Interviewer: The target is a bacterial HTH luxR-type domain-containing protein.

Target sequence: MNESSIYLTGREKDVLKLMIAGYSNPQISEKLSISLSTVKAHVSAIIDKFGVTNRTEVTREAFKRGFIDNDE

Starting minibinder: SIEELRRARDIIAEYADEQGHDLPPFDEDSPEALEELFGRPVLKAQLSLEQRRLFILYNYAAAVLKAPAITPPEIRRLAERIIAEAKRER

In silico complex, binder last:
């Protein structure tokens, strides 16, 4: 598996980290000081780029692709 | 190809992030945008995975075009390209 084949923008990386930590879209909006609409656009883009159907699956796919520090 | 559309979206998104620009409010499930892309009334839940991915790109580009004050010509052309290509692939 080639983890470097997915390109995330800098803001998408920030949003992904917070998604994995379990923050809601409004909480992400508050933490990053960006609009809820911008957060929703980033979340949708991340889901699309990982080829999953919903944000629940994003965490598992991110581990598989090496976007997350973990000690599995 | 959908990959070319994703790259165009990334260029637009990186520009907006660098400038500190937010998207204007937009509806992720816009019935108007769905009808514009697919040529008939449809619900997001009725779409295949491939159609949903295409709609995500289309709807983002449409939202970008609603913000002309923060959209220079090159970024506007990229958004217009996404819209045109999405309609061809629908």
């Amino acid at each position: 598996m080639n983890e470097s084949s997915i390109y995330l923008t800098g803001r998408e990386k920030d949003v992904l980290k917070l998604m994995i930590a379990g923050y809601s879209n409004p909480q992400i909006s508050e933490k990053l000081s960006i609009s809820l609409s911008t957060v929703k656009a980033h979340v949708s883009a991340i889901i699309d780029k990982f080829g999953v159907t919903n944000r629940t699956e994003v965490t598992r796919e991110a581990f598989k692709r090496g976007f997350i520090d973990n000690d599995e | 190809s959908i990959e070319e559309l994703r790259r165009a979206r990334d260029i637009i998104a990186e520009y907006a992030d660098e400038q500190g620009h937010d998207l204007p409010p937009f509806d992720e499930d816009s019935p108007e945008a769905l009808e514009e892309l697919f040529g008939r009334p449809v619900l997001k839940a009725q779409l295949s995975l491939e159609q949903r991915r295409l709609f995500i790109l289309y709807n983002y580009a449409a939202a970008v075009l609603k913000a002309p004050a923060i959209t220079p010509p090159e970024i506007r052309r990229l958004a217009e390209r996404i819209i045109a290509e999405a309609k061809r692939e629908r």

Designer: However plausible they seem, all structures and binding effects here are computed, not measured.

Interviewer: So if I change the binder's R to M at position 9, P to T at 24 and E to D at 28, does binding go down?

Designer: Yes, predicted binding drops sharply. In the starting design, R9 rests against target A45, P24 grazes target S37 and E28 lies against target K40. The variant cannot be placed reliably, and no single replacement can be blamed.

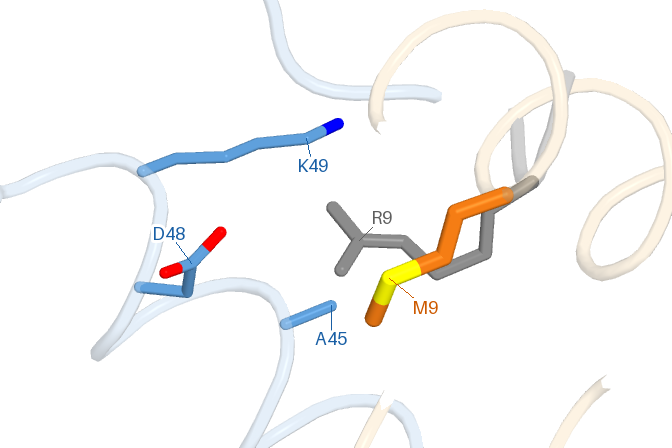
R to M at position 9 near target A45, D48 and K49, with the old side chain gray, the new orange and the target blue. Only one of the repeated predictions is pictured each time, with dashes for its possible hydrogen bonds; some don't hold up in repeat predictions, and the text doesn't count them.

Interviewer: Do L to Y at position 23 and F to T at 26 strengthen the binder's hold?

Designer: No, modelled binding weakens. Position 23 loses its backbone hydrogen bond to target T38. F26 covered target S37 and A41, whereas T26 makes no lasting contact, perhaps because threonine is too small.

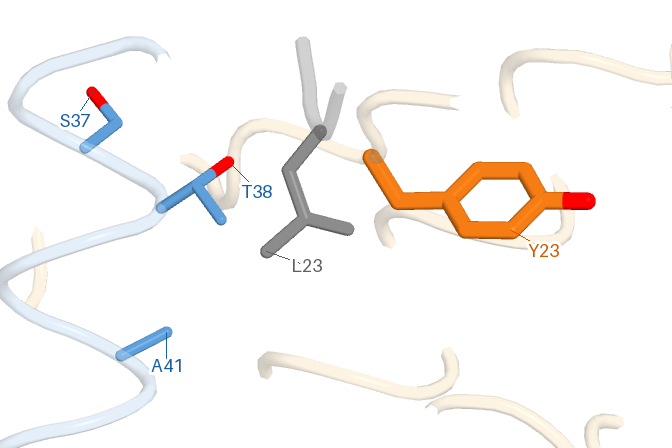
L to Y at position 23, with target S37, T38 and A41.

Interviewer: Could E to A at position 14, D to L at 22 and L to A at 23 cost some grip?

Designer: Yes, the predicted grip loosens greatly, leaving no dependable placement. E14 hydrogen-bonded to target Y7, and D22 to target S35 and T38. Alanine and leucine side chains cannot make those bonds, which may explain it.

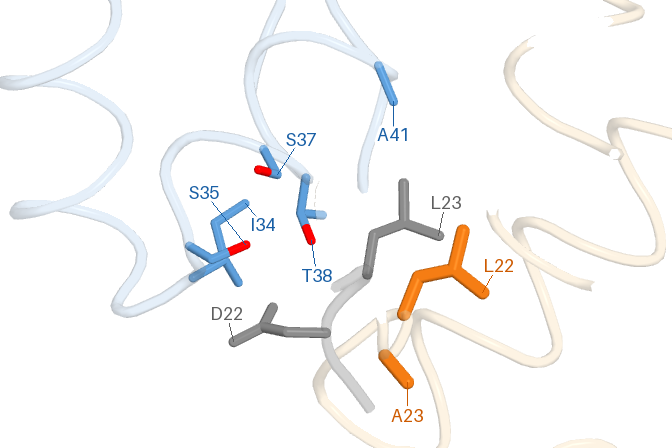
D to L at position 22 and L to A at 23, overlaid on the earlier pose near target I34, S35 and T38.

Interviewer: Evaluate the effect of R to Q at position 9 alone.

Designer: Predicted affinity decreases, and the binder's position becomes uncertain. R9 lay against target A45, close to the similarly charged target K49. Easing that repulsion might seem helpful, but arginine's reach or charge apparently matters more.

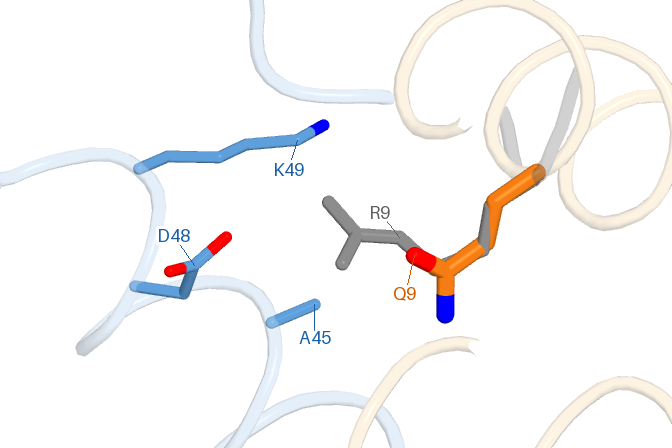
R to Q at position 9, with target A45, D48 and K49.

Interviewer: Is D to E at position 22 deleterious?

Designer: No, it is predicted to be advantageous, and this variant becomes the incumbent. The loop residue keeps its contacts with target I34, S35 and T38 and adds a hydrogen bond to the S35 side chain. The longer acid probably reaches better, although binder L23 loses its backbone bond to T38.

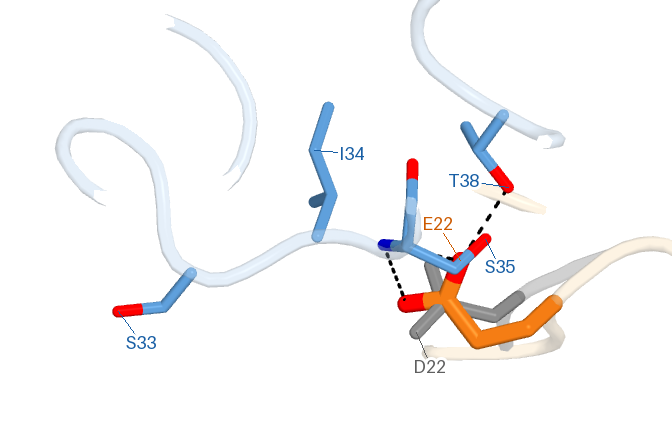
D to E at position 22, with target I34, S35 and T38.

Interviewer: What's the verdict on R to Y at position 9 with I to R at 56?

Designer: Unfavorable: much weaker predicted binding, with no trustworthy pose. In the incumbent, R9 forms a salt bridge with target D48, and I56 nestles against target S44 and D48. Losing the bridge or crowding that spot with arginine could each hurt.

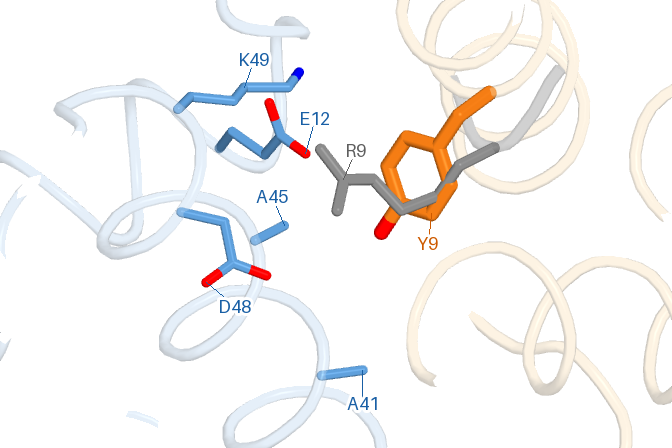
R to Y at position 9, with target A45, D48 and K49.

Interviewer: If I introduce R to P at position 6, E to R at 14 and I to V at 56, does binding go down?

Designer: Yes, it falls steeply in the prediction, and the pose is unresolved. R6 paired with target D48, E14 bonded to target Y7, and I56 touched target S44 and D48. Proline removes a charge and may disturb the first helix, while position 14 reverses charge.

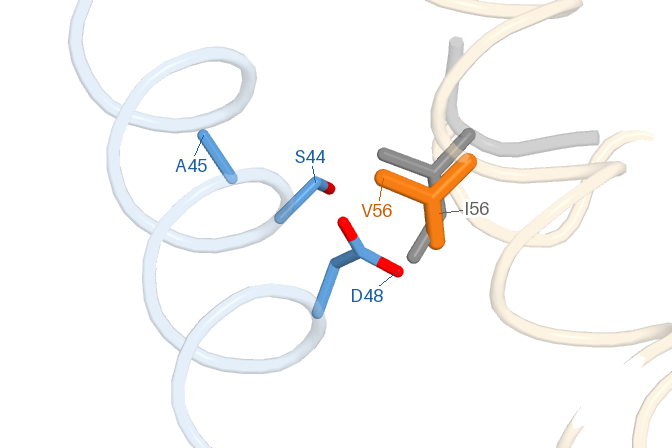
I to V at position 56, with target S44, A45 and D48.

Interviewer: Do E to S at position 28, L to Q at 49 and I to V at 56 strengthen the hold?

Designer: No, computed binding stays roughly level, so the incumbent remains. Position 28 leaves target K40, position 49 draws back from target G51, and V56 keeps target D48 but loses S44. Binder R9 switches its salt bridge from target D48 to E12. Valine seems tolerable, suggesting the previous variant suffered mainly from its other replacements.

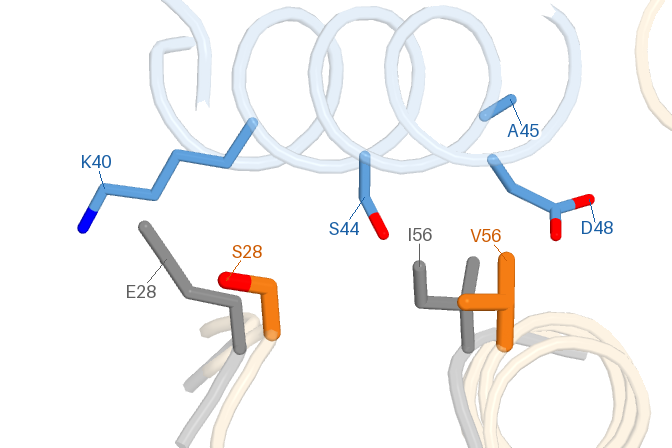
I to V at position 56 and E to S at 28, with target K40, S44 and D48.

Interviewer: Could R to L at position 52 and A to G at 61 cost some grip?

Designer: No, the modelled grip tightens, and both carry forward. R52 only brushed target T53, whereas L52 sits against it, plausibly suiting threonine's methyl group. Binder L49 also gains contact with target V52. Position 61 makes no sustained contact either way, but its contribution cannot be separated.

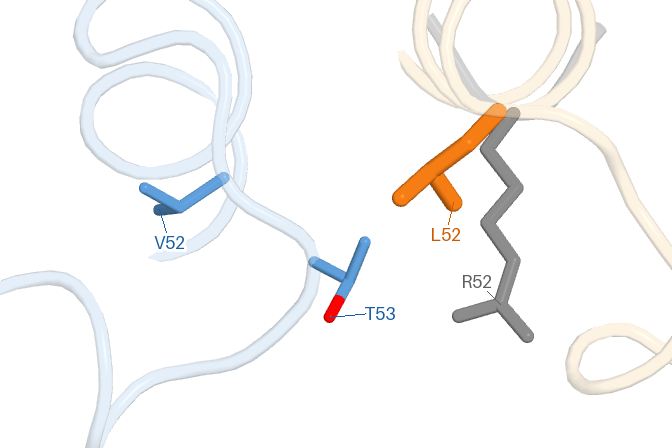
R to L at position 52, with target V52 and T53.

Interviewer: Evaluate L to N at position 23 with R to W at 53.

Designer: Predicted affinity decreases greatly, with no credible placement. L23 had regained its backbone bond to target T38, and R53 held target D48 by a salt bridge and a hydrogen bond. Tryptophan may be too bulky there, or asparagine may unsettle the loop.

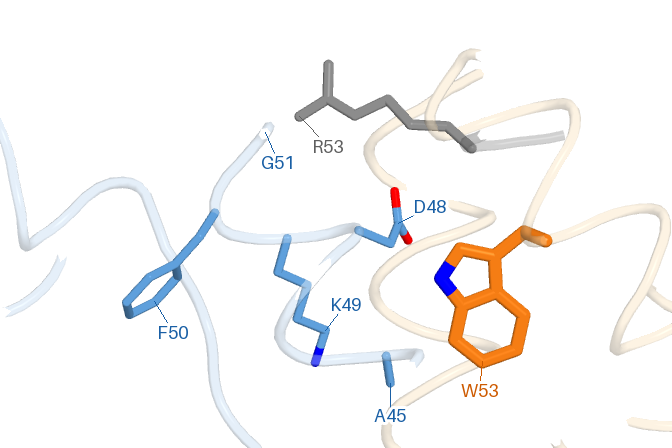
R to W at position 53, overlaid on the earlier pose near target D48, K49 and G51.

Interviewer: Are D to K at position 10 and L to R at 23 deleterious?

Designer: Yes, severely so in the prediction, which finds no reliable pose. D10 lay against target Y7 and T9 and formed a salt bridge with target K49. Lysine would probably repel K49, although arginine at 23 could also disturb the loop beside target T38.

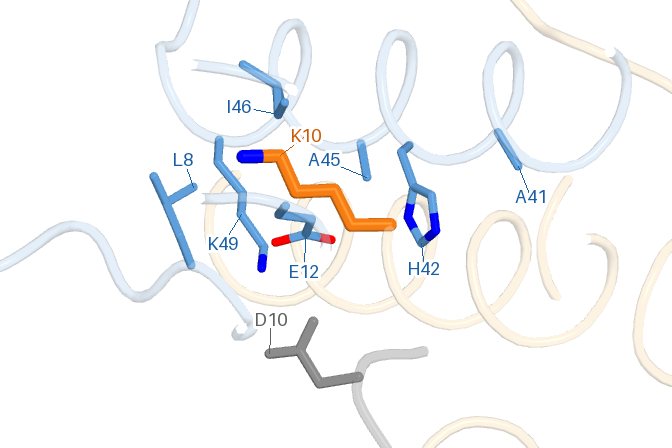
D to K at position 10, overlaid on the earlier pose near target E12 and K49.

Interviewer: What's the verdict on A to F at position 16, P to T at 25 and L to P at 43?

Designer: Favorable: stronger predicted binding, making this the incumbent. Positions 16 and 43 have no steady target contact before or after, and 25 still just skims target S37. Binder F26 gains a backbone bond to S37 and contact with target S44, while other contacts lapse, so the benefit may be indirect.

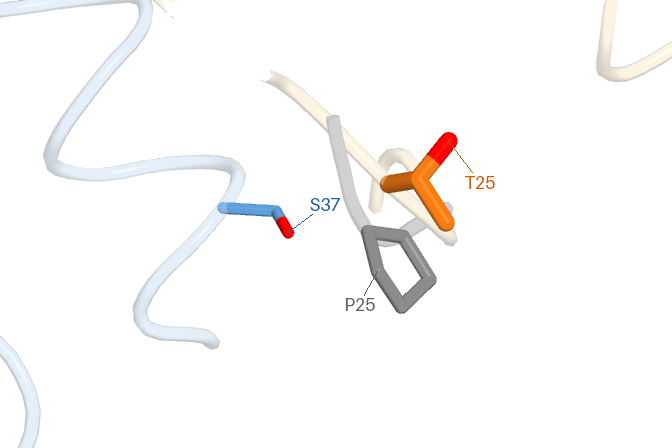
P to T at position 25, with target S37.

Interviewer: If I introduce T to S at position 25, F to Y at 26 and L to R at 57, does binding go down?

Designer: Yes, computed binding drops heavily, and the pose becomes unclear. T25 and L57 had only glancing contacts, but F26 lay across target S37, K40, A41 and S44. An added hydroxyl might not fit there, though it isn't tested alone.

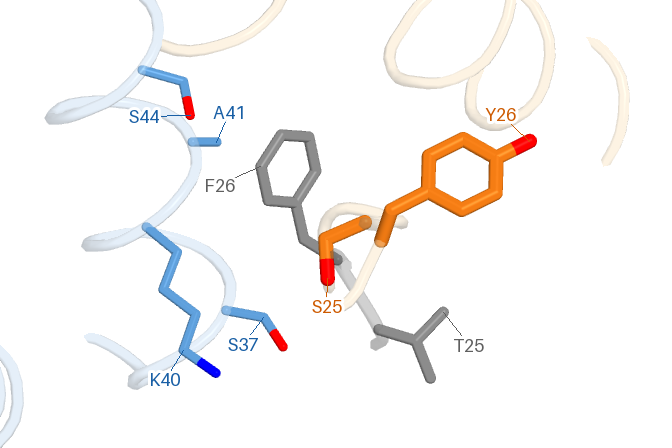
F to Y at position 26 and T to S at 25, overlaid on the earlier pose near target S37, K40, A41 and S44.

Interviewer: Do D to N at position 10, E to A at 22 and E to Q at 28 strengthen the hold?

Designer: No, predicted binding gets far weaker, and the binder shifts. N10 retains a hydrogen bond to target K49 in place of the salt bridge. A22 loses the bonds to target S35 and T38, and Q28 scarcely reaches target K40. Binder R53 also releases target D48. Removing these acids together seems costly.

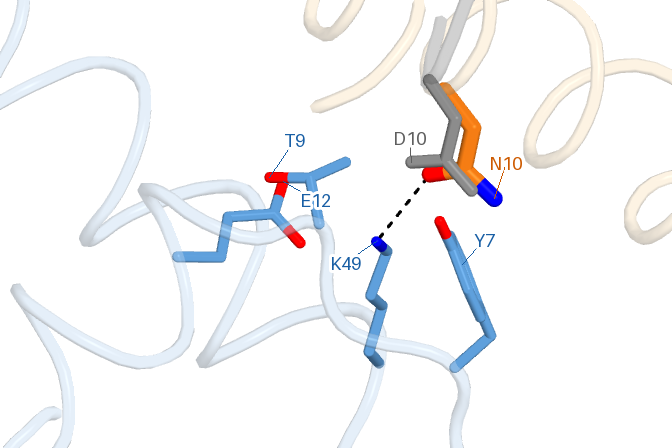
D to N at position 10, with target Y7, T9, E12 and K49.

Interviewer: Could P to S at position 24, T to I at 25 and I to L at 56 cost some grip?

Designer: Yes, the modelled grip loosens. S24 gains a backbone bond to target S37, but binder F26 loses its own, and I25 remains peripheral. L56 keeps target D48 while trading S44 for I47. These exchanges don't clearly explain the decline.

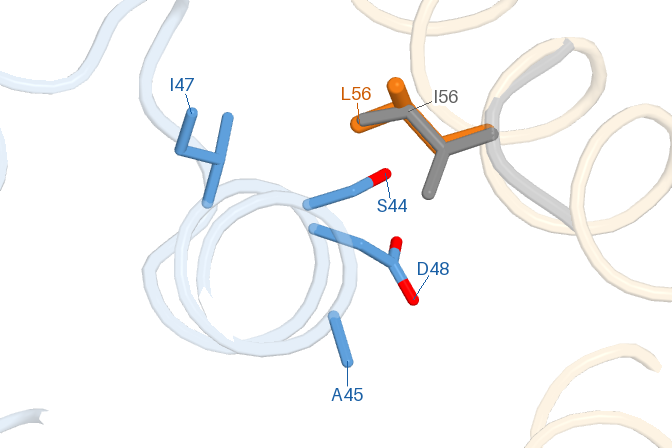
I to L at position 56, with target S44, I47 and D48.

Interviewer: Evaluate E to R at position 4, A to S at 45 and R to Q at 53.

Designer: Predicted affinity increases, giving a new incumbent. Binder positions 4 and 45 have no persistent target contact before or after. Q53 rests against target D48 without arginine's salt bridge or hydrogen bond. The contacts don't explain the gain, but that bridge appears dispensable here.

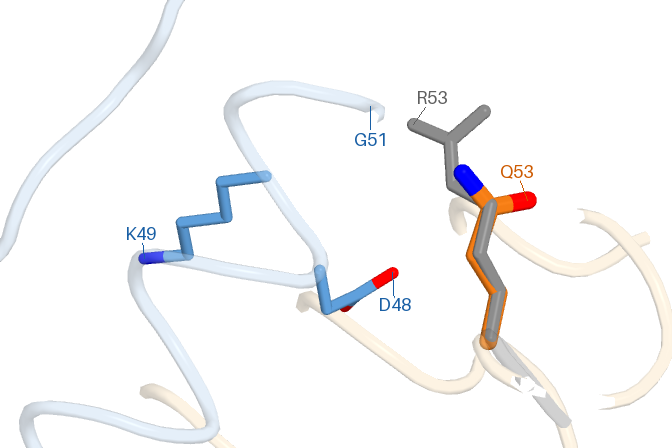
R to Q at position 53, with target D48, K49 and G51.

Interviewer: Which design is best overall?

Designer: That last variant, with a confidently modelled interface and far stronger predicted binding than the start.

Final sequence: SIERLRRARDIIAEYFDEQGHELPTFDEDSPEALEELFGRPVPKSQLSLEQLQLFILYNYGAAVLKAPAITPPEIRRLAERIIAEAKRER

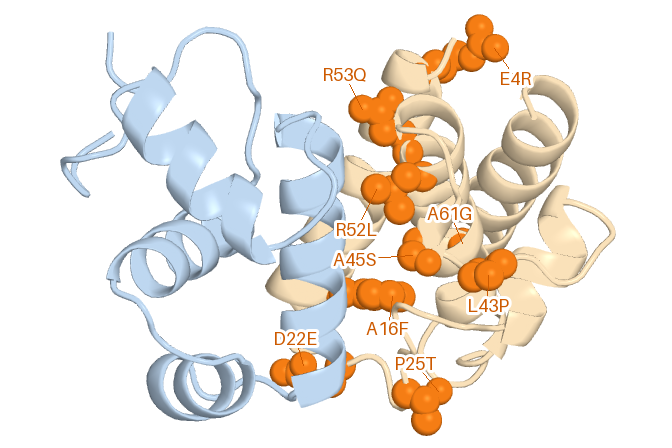
The final complex, target pale blue and binder pale orange, with side chains that differ from the start as orange spheres.

Interviewer: What does this target want from a binder?

Designer: The predictions favor complementary charges on the binder's first helix: R6 and R9 for target D48, D10 for target K49, and D17 for target R11, with E14 hydrogen-bonding to target Y7. In the loop, they favor glutamate at 22 for target S35 and T38, and phenylalanine at 26 over target S37, K40, A41 and S44. On the third helix, they favor nonpolar L49 and L52 against target G51 to T53, I56 beside target S44 and D48, and Y60 against target A41. Glutamine suffices at 53.

They argue most directly against giving up arginine at 9. More tentatively, since these replacements came in groups, avoid removing the acids at 10, 14 and 22, replacing L23 or F26, or putting tryptophan at 53 or arginine at 56.